Shaping an antibody Fv against a DUF59 protein

Our target is a DUF59 domain-containing protein from Actinomadura sp. KC216: MTRESVLETLRDCYDPEIPVNVVDLGLVHDVRVTAGRVRVLMTLTSRFCPMAEHMANEVRERLVALDGVAGAEVELVWDPPWTPARMTDAGRRELGMK

The starting Fv, numbered sequentially along each chain, is: VH: QVQLVQSGAEVKKPGSSVKVSCKASGGIIRKYWISWVRQAPGQGLEWMGWINGIVGTANYAQKFQGRVIITADESSNTAYMELNSLKSEDTAVYYCAKEKPVALSEEPLVLAVIFDIWGQGTMVTVSS VL: DIVLTQTPLSLPVSLGDQASISCRSSQSLLDEYGNSVLHWYLQKPGQSPKLLIYKVSDRASGVPDRFSGSGSGTDFTLKISRVEAEDLGVYFCSQSLNRDSITFGAGTKLELK

The two are predicted to dock like this:
Amino acid sequence: MTRESVLETLRDCYDPEIPVNVVDLGLVHDVRVTAGRVRVLMTLTSRFCPMAEHMANEVRERLVALDGVAGAEVELVWDPPWTPARMTDAGRRELGMK
Amino acid sequence: QVQLVQSGAEVKKPGSSVKVSCKASGGIIRKYWISWVRQAPGQGLEWMGWINGIVGTANYAQKFQGRVIITADESSNTAYMELNSLKSEDTAVYYCAKEKPVALSEEPLVLAVIFDIWGQGTMVTVSS
Amino acid sequence: DIVLTQTPLSLPVSLGDQASISCRSSQSLLDEYGNSVLHWYLQKPGQSPKLLIYKVSDRASGVPDRFSGSGSGTDFTLKISRVEAEDLGVYFCSQSLNRDSITFGAGTKLELK
Repeated sequence: MTRESVLETLRDCYDPEIPVNVVDLGLVHDVRVTAGRVRVLMTLTSRFCPMAEHMANEVRERLVALDGVAGAEVELVWDPPWTPARMTDAGRRELGMK
Repeated sequence: QVQLVQSGAEVKKPGSSVKVSCKASGGIIRKYWISWVRQAPGQGLEWMGWINGIVGTANYAQKFQGRVIITADESSNTAYMELNSLKSEDTAVYYCAKEKPVALSEEPLVLAVIFDIWGQGTMVTVSS
Repeated sequence: DIVLTQTPLSLPVSLGDQASISCRSSQSLLDEYGNSVLHWYLQKPGQSPKLLIYKVSDRASGVPDRFSGSGSGTDFTLKISRVEAEDLGVYFCSQSLNRDSITFGAGTKLELK
């Protein structure tokens, strides 16, 4: 179980408002893998997103389904606030940005 | 790469229902917002509603509220539009279309929706 | 609902002509940040519609630069500098100012004289 394989799993998790994966949208702040336990620190594009619980639950469920994962924890934070500058080049291309 | 393939033409009687399918290939329905748009013969385009494939919720144009049901089935990778209580004026080609957000501005991020991929259309004829 | 009125409804042309199509909105299409949320689609004979221009003037991928869009607020124009045979079909303007209330113009048929 590596940090990189967790990130690949997160690329299958999509923001319900902006259909770009959470990694390319720049929502993932930190990923920690210790003794088969995975902790993801992530944000949302808005503090008031009504789908916040849905996203956190989907991320958690996908991580727990990975081989070698003993547990997964997803923590939502809003500081620092998300900005479009956090998007990867791939995410920007999905939205027609430069 | 992504294609939307719709079910075949249907002939229906007034008062009945029709359910048109829209299967994705080269992509995954759960990742998309899918809209349905119809075009009566010789007429323009009329938006009917969308489904958010990510969360499974739908929203409908006011004109169709109460008559249309839009769903998605992740296991078959297919979206559906069901129109009830059919009338002759419902005779049209029905399209499914994939929504794509496009940035109008970056800071603040402002998005608009366009339709980048369309199904081939399904002719529904309502006649007695 | 926001009504989009296109003129003309039919535009006969010869190949190589310049063509101009108007779309007028019943309400301003400006969002609170000054963006006009107006798009153009082309439906070629026997085909589904395809995106041509979004955000008034931005060409979709693969759209040649003979297509240009302009306008703001309520009045918008699509121009084709030199009409080619593959440009024939019906052009629709569309607004998506509110994702829950998308509307289209009635269309302008570009056809040979």

All structures and binding effects here are computed estimates, untested by experiment.

We begin with heavy-chain Lys100Arg/Glu107Ser/Leu109Ser. Taken as a set, these mutations appear to disfavor binding in the prediction. Originally, Lys100 grazes target Glu94, Glu107 rests against target Pro84, and Leu109 against target Trp82 and Met97. The variant has no reliable pose. Small polar serines may cover that greasy surface poorly, but we cannot single out a mutation.

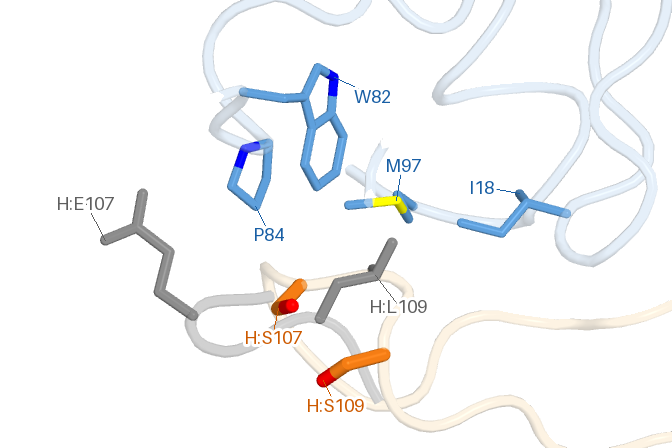
Heavy-chain Leu109Ser and Glu107Ser near target Trp82, Pro84 and Met97, with old side chains gray, new ones orange and target residues blue. Each close-up shows one of several predicted models, with close polar atoms joined by dashes; the discussion ignores those that don't recur across predictions.

Once heavy-chain Arg30Lys/Leu109Arg/Leu111Val is in place, the binder is predicted to hold the target more loosely. In the starting design, Arg30 forms a salt bridge with target Glu58, and Leu111 lies against target Ile18. The new contacts are uncertain, though a charge at 109 plausibly suits target Trp82 and Met97 less than leucine does.

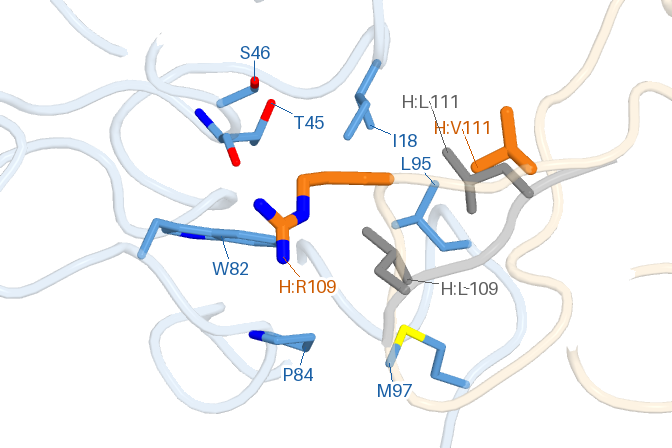
Heavy-chain Leu109Arg and Leu111Val, laid onto the earlier pose, near target Ile18, Trp82 and Met97.

The heavy-chain Arg30Lys/Lys31Leu/Leu109Val variant probably binds far worse, going by the model. Lys31 ordinarily leans on target Tyr14 and hydrogen-bonds to it, and a leucine side chain cannot supply that bond. Valine also shortens the reach from 109. Without a dependable pose, these remain possible explanations.

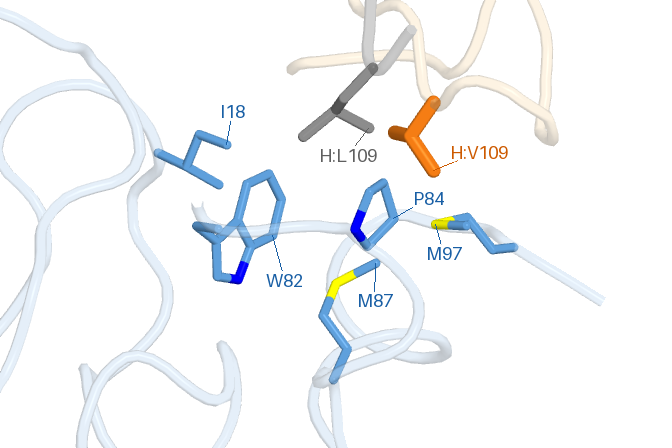
Heavy-chain Leu109Val near target Trp82 and Met97.

Next comes heavy-chain Pro101Thr/Leu111Ile with light-chain Arg99Tyr. The predicted hold on the target is much looser. Pro101 had been sitting against target Pro19 and Leu95, Leu111 against target Ile18, and light-chain Arg99 just brushing target Glu17. Branching close to the backbone may fit badly at 101 and 111, but the variant cannot be placed with confidence.

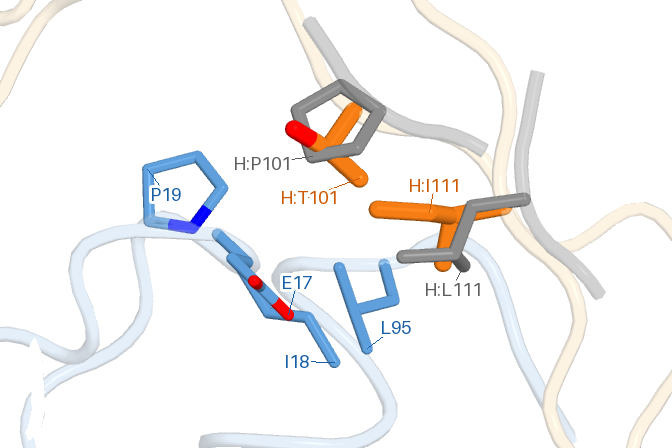
Heavy-chain Pro101Thr and Leu111Ile near target Ile18, Pro19 and Leu95.

If heavy-chain Ile54Leu/Val55Met/Leu109Met is tested, we expect it to come out behind the running best. Ile54 normally nestles among target Tyr14, Pro16 and Pro19, with Val55 against target Met51 and His54. All the replacements are hydrophobic, yet no clear pose emerges, suggesting that shape matters somewhere in this set.

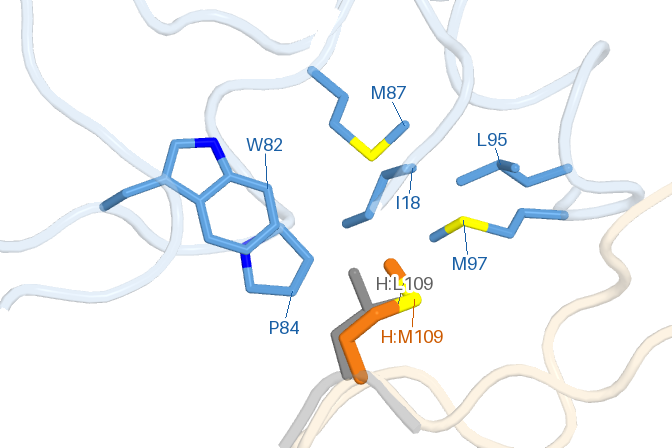
Heavy-chain Leu109Met near target Trp82 and Met97.

Taken on its own, heavy-chain Val55Thr appears binding-neutral in the prediction. Threonine keeps valine's contact with target Met51 and gives up the one with target His54. The two side chains are similar in shape, which may be enough here. We keep valine.

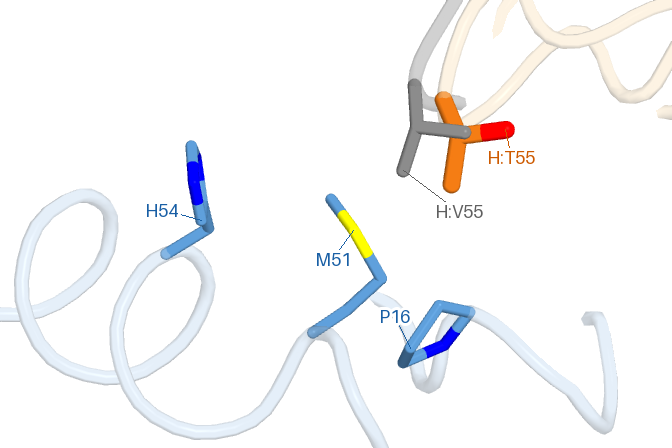
Heavy-chain Val55Thr near target Pro16, Met51 and His54.

With heavy-chain Lys100Val/Leu109Ile/Leu111Arg installed, the binder is predicted to bind far more loosely. There is no trustworthy pose to inspect. Arginine brings a charge to where Leu111 meets hydrophobic target Ile18, a plausible penalty, though the other mutations may contribute. The starting design is still the running best.

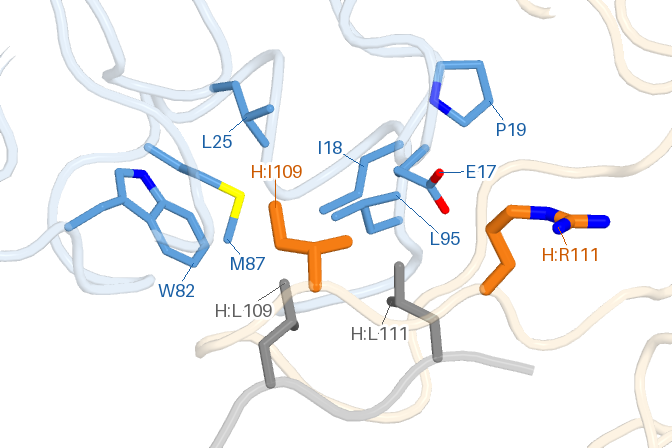
Heavy-chain Leu109Ile and Leu111Arg, laid onto the earlier pose, near target Ile18, Trp82 and Leu95.

The heavy-chain Pro101Phe variant probably binds far better, according to the model. In this third heavy-chain binding loop, proline touched target Pro19 and Leu95, whereas phenylalanine packs against Pro19 alone. Meanwhile, heavy-chain Lys100 gains a hydrogen bond to the backbone of target Glu94. Aromatic faces pair well with proline rings, and replacing the binder's proline may also let the loop settle differently. This becomes the running best.

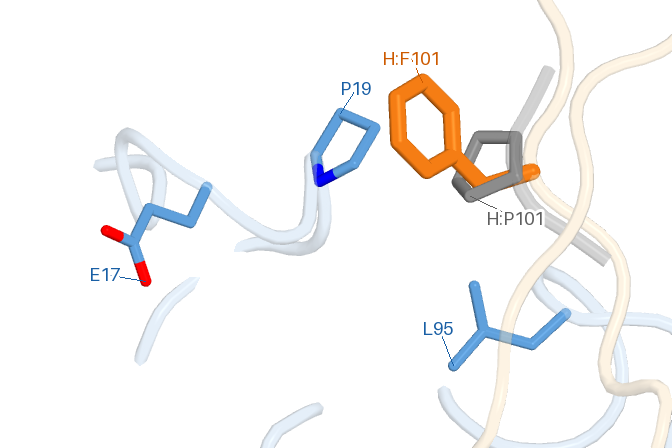
Heavy-chain Pro101Phe near target Glu17, Pro19 and Leu95.

To that we add heavy-chain Trp33Tyr/Lys100Arg and light-chain Leu30Glu. The predicted hold is tighter. Tyr33 keeps tryptophan's contact with target Pro19 and adds a hydrogen bond to the backbone of target Pro16. Arg100 bonds to the backbone of target Arg93 as well as Glu94, as its broad, donor-rich tip allows. Light-chain position 30 has no lasting contact before or after. The new bonds could explain the gain, but no mutation is isolated, and Lys100Arg also appeared in our unfavorable first design. All three are carried forward.

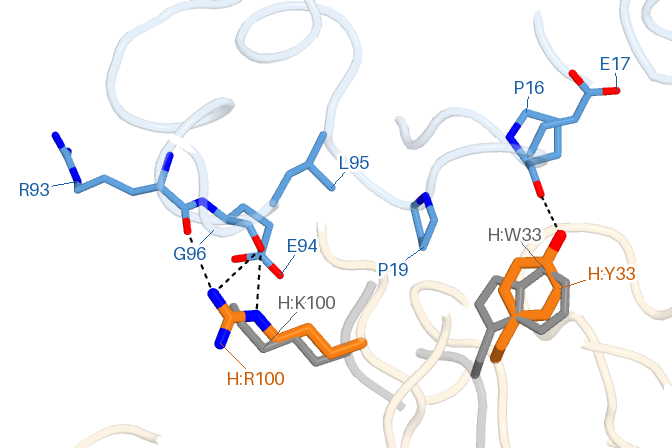
Heavy-chain Trp33Tyr and Lys100Arg near target Pro16, Pro19, Arg93 and Glu94.

If we test heavy-chain Val113Met, it is predicted to fall behind the running best. Neither side chain stays in touch with the target, so the contacts do not explain the loss. Valine remains.

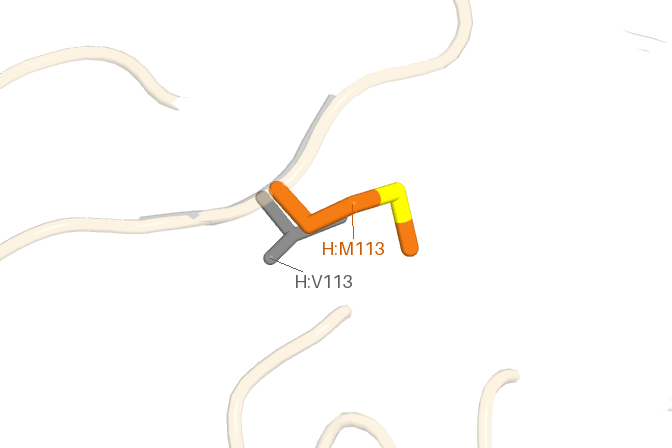
Heavy-chain Val113Met, with no target residue close enough to draw.

By itself, heavy-chain Phe101Asn appears to disfavor binding strongly in the model. Phenylalanine had been covering target Pro19, and with asparagine the pose becomes uncertain. A small polar amide is presumably a poor substitute for a broad ring face.

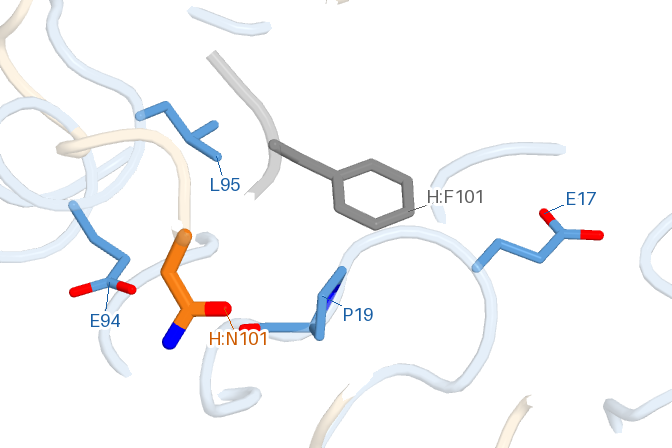
Heavy-chain Phe101Asn, laid onto the earlier pose, near target Pro19 and Leu95.

Once heavy-chain Arg30Lys/Val55Ile/Val102Ala is introduced, the binder is expected to bind much more loosely. Lysine fails to keep Arg30's salt bridge with target Glu58. Ile55 still meets target Met51 and His54, but loses the contact with target Pro16 that valine has in the running best. Position 102 only skims target Leu95 either way. Notice that heavy-chain Arg100, although unchanged, loses its bonds to the target backbone. Conservative mutations can apparently disturb contacts elsewhere, though we cannot apportion the effect.

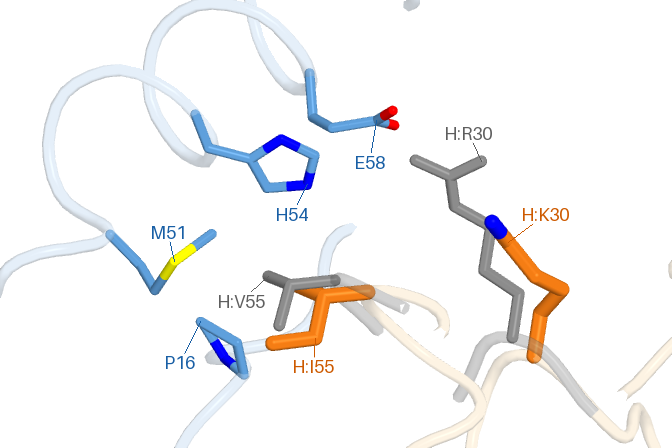
Heavy-chain Val55Ile and Arg30Lys near target Pro16, Met51, His54 and Glu58.

The heavy-chain Leu111Gln variant probably binds far worse, the model suggests. In the running best, leucine lies against both target Ile18 and Leu95. Glutamine keeps Ile18, loses Leu95 and adds a hydrogen bond to the backbone of target Glu17. That bond seemingly cannot repay the cost of putting a polar group between hydrophobic side chains.

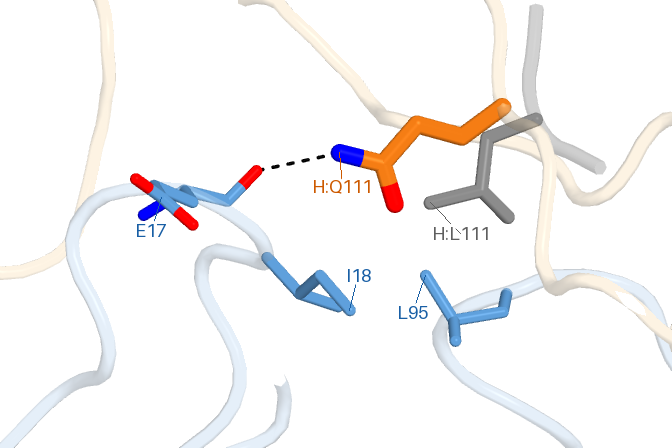
Heavy-chain Leu111Gln near target Glu17, Ile18 and Leu95.

Now the mutation is light-chain Ser36Asn, and the predicted hold is neither tighter nor looser. Both residues are small and polar, and neither makes a persistent contact with the target. Serine stays.

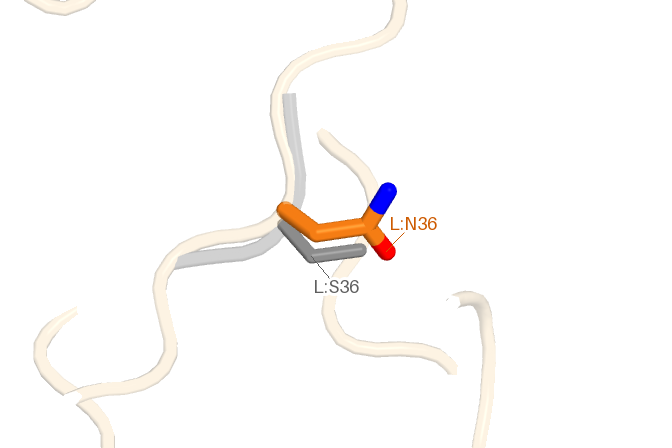
Light-chain Ser36Asn, with no target residue near enough to show.

If heavy-chain Phe101His is tested, we expect it to come out about level with the running best. Histidine packs against target Pro19 just as phenylalanine does. Set beside proline and asparagine, this suggests that a flat aromatic ring is what counts, even a fairly polar one. We retain phenylalanine.

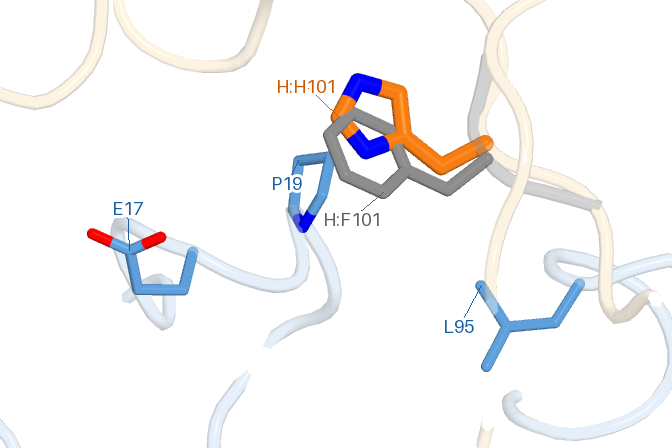
Heavy-chain Phe101His near target Glu17, Pro19 and Leu95.

The best design overall carries heavy-chain Trp33Tyr/Lys100Arg/Pro101Phe and light-chain Leu30Glu. It is predicted to bind far better than the start, with moderate confidence in its modeled interface.

Its sequence is: VH: QVQLVQSGAEVKKPGSSVKVSCKASGGIIRKYYISWVRQAPGQGLEWMGWINGIVGTANYAQKFQGRVIITADESSNTAYMELNSLKSEDTAVYYCAKERFVALSEEPLVLAVIFDIWGQGTMVTVSS VL: DIVLTQTPLSLPVSLGDQASISCRSSQSLEDEYGNSVLHWYLQKPGQSPKLLIYKVSDRASGVPDRFSGSGSGTDFTLKISRVEAEDLGVYFCSQSLNRDSITFGAGTKLELK

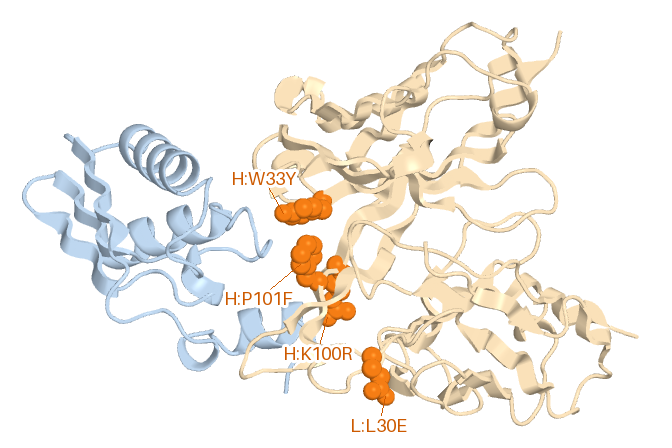
The final complex, with the target pale blue, the binder pale orange and side chains that differ from the start as orange spheres.

So what does this target want? The predictions favor an interface carried by the heavy chain. The clearest preferences, each tested singly, are an aromatic ring at heavy-chain 101 against target Pro19, and leucine over glutamine at heavy-chain 111 against target Ile18 and Leu95. The favored design extends this hydrophobic cover with heavy-chain Ile54 at target Tyr14, Pro16 and Pro19, and heavy-chain Leu109 at target Trp82 and Met97, though neither was varied alone. Heavy-chain 55 accepts valine or threonine.

Around that packing, the predictions favor hydrogen bonds to the target's backbone: heavy-chain Tyr33 and Asn52 to Pro16, Arg100 to Arg93 and Glu94, and Ala103, through its own backbone, to Leu95. Salt bridges join heavy-chain Arg30, Lys31 and Glu106 to target Glu58, Asp12 and Arg92, respectively.

The predictions argue against a small polar residue at heavy-chain 101, methionine at 113, and trading hydrophobic packing at 111 for a hydrogen bond. They also counsel caution over replacing heavy-chain Arg30 or Leu109, since every design that does so falls behind, although always with other mutations present.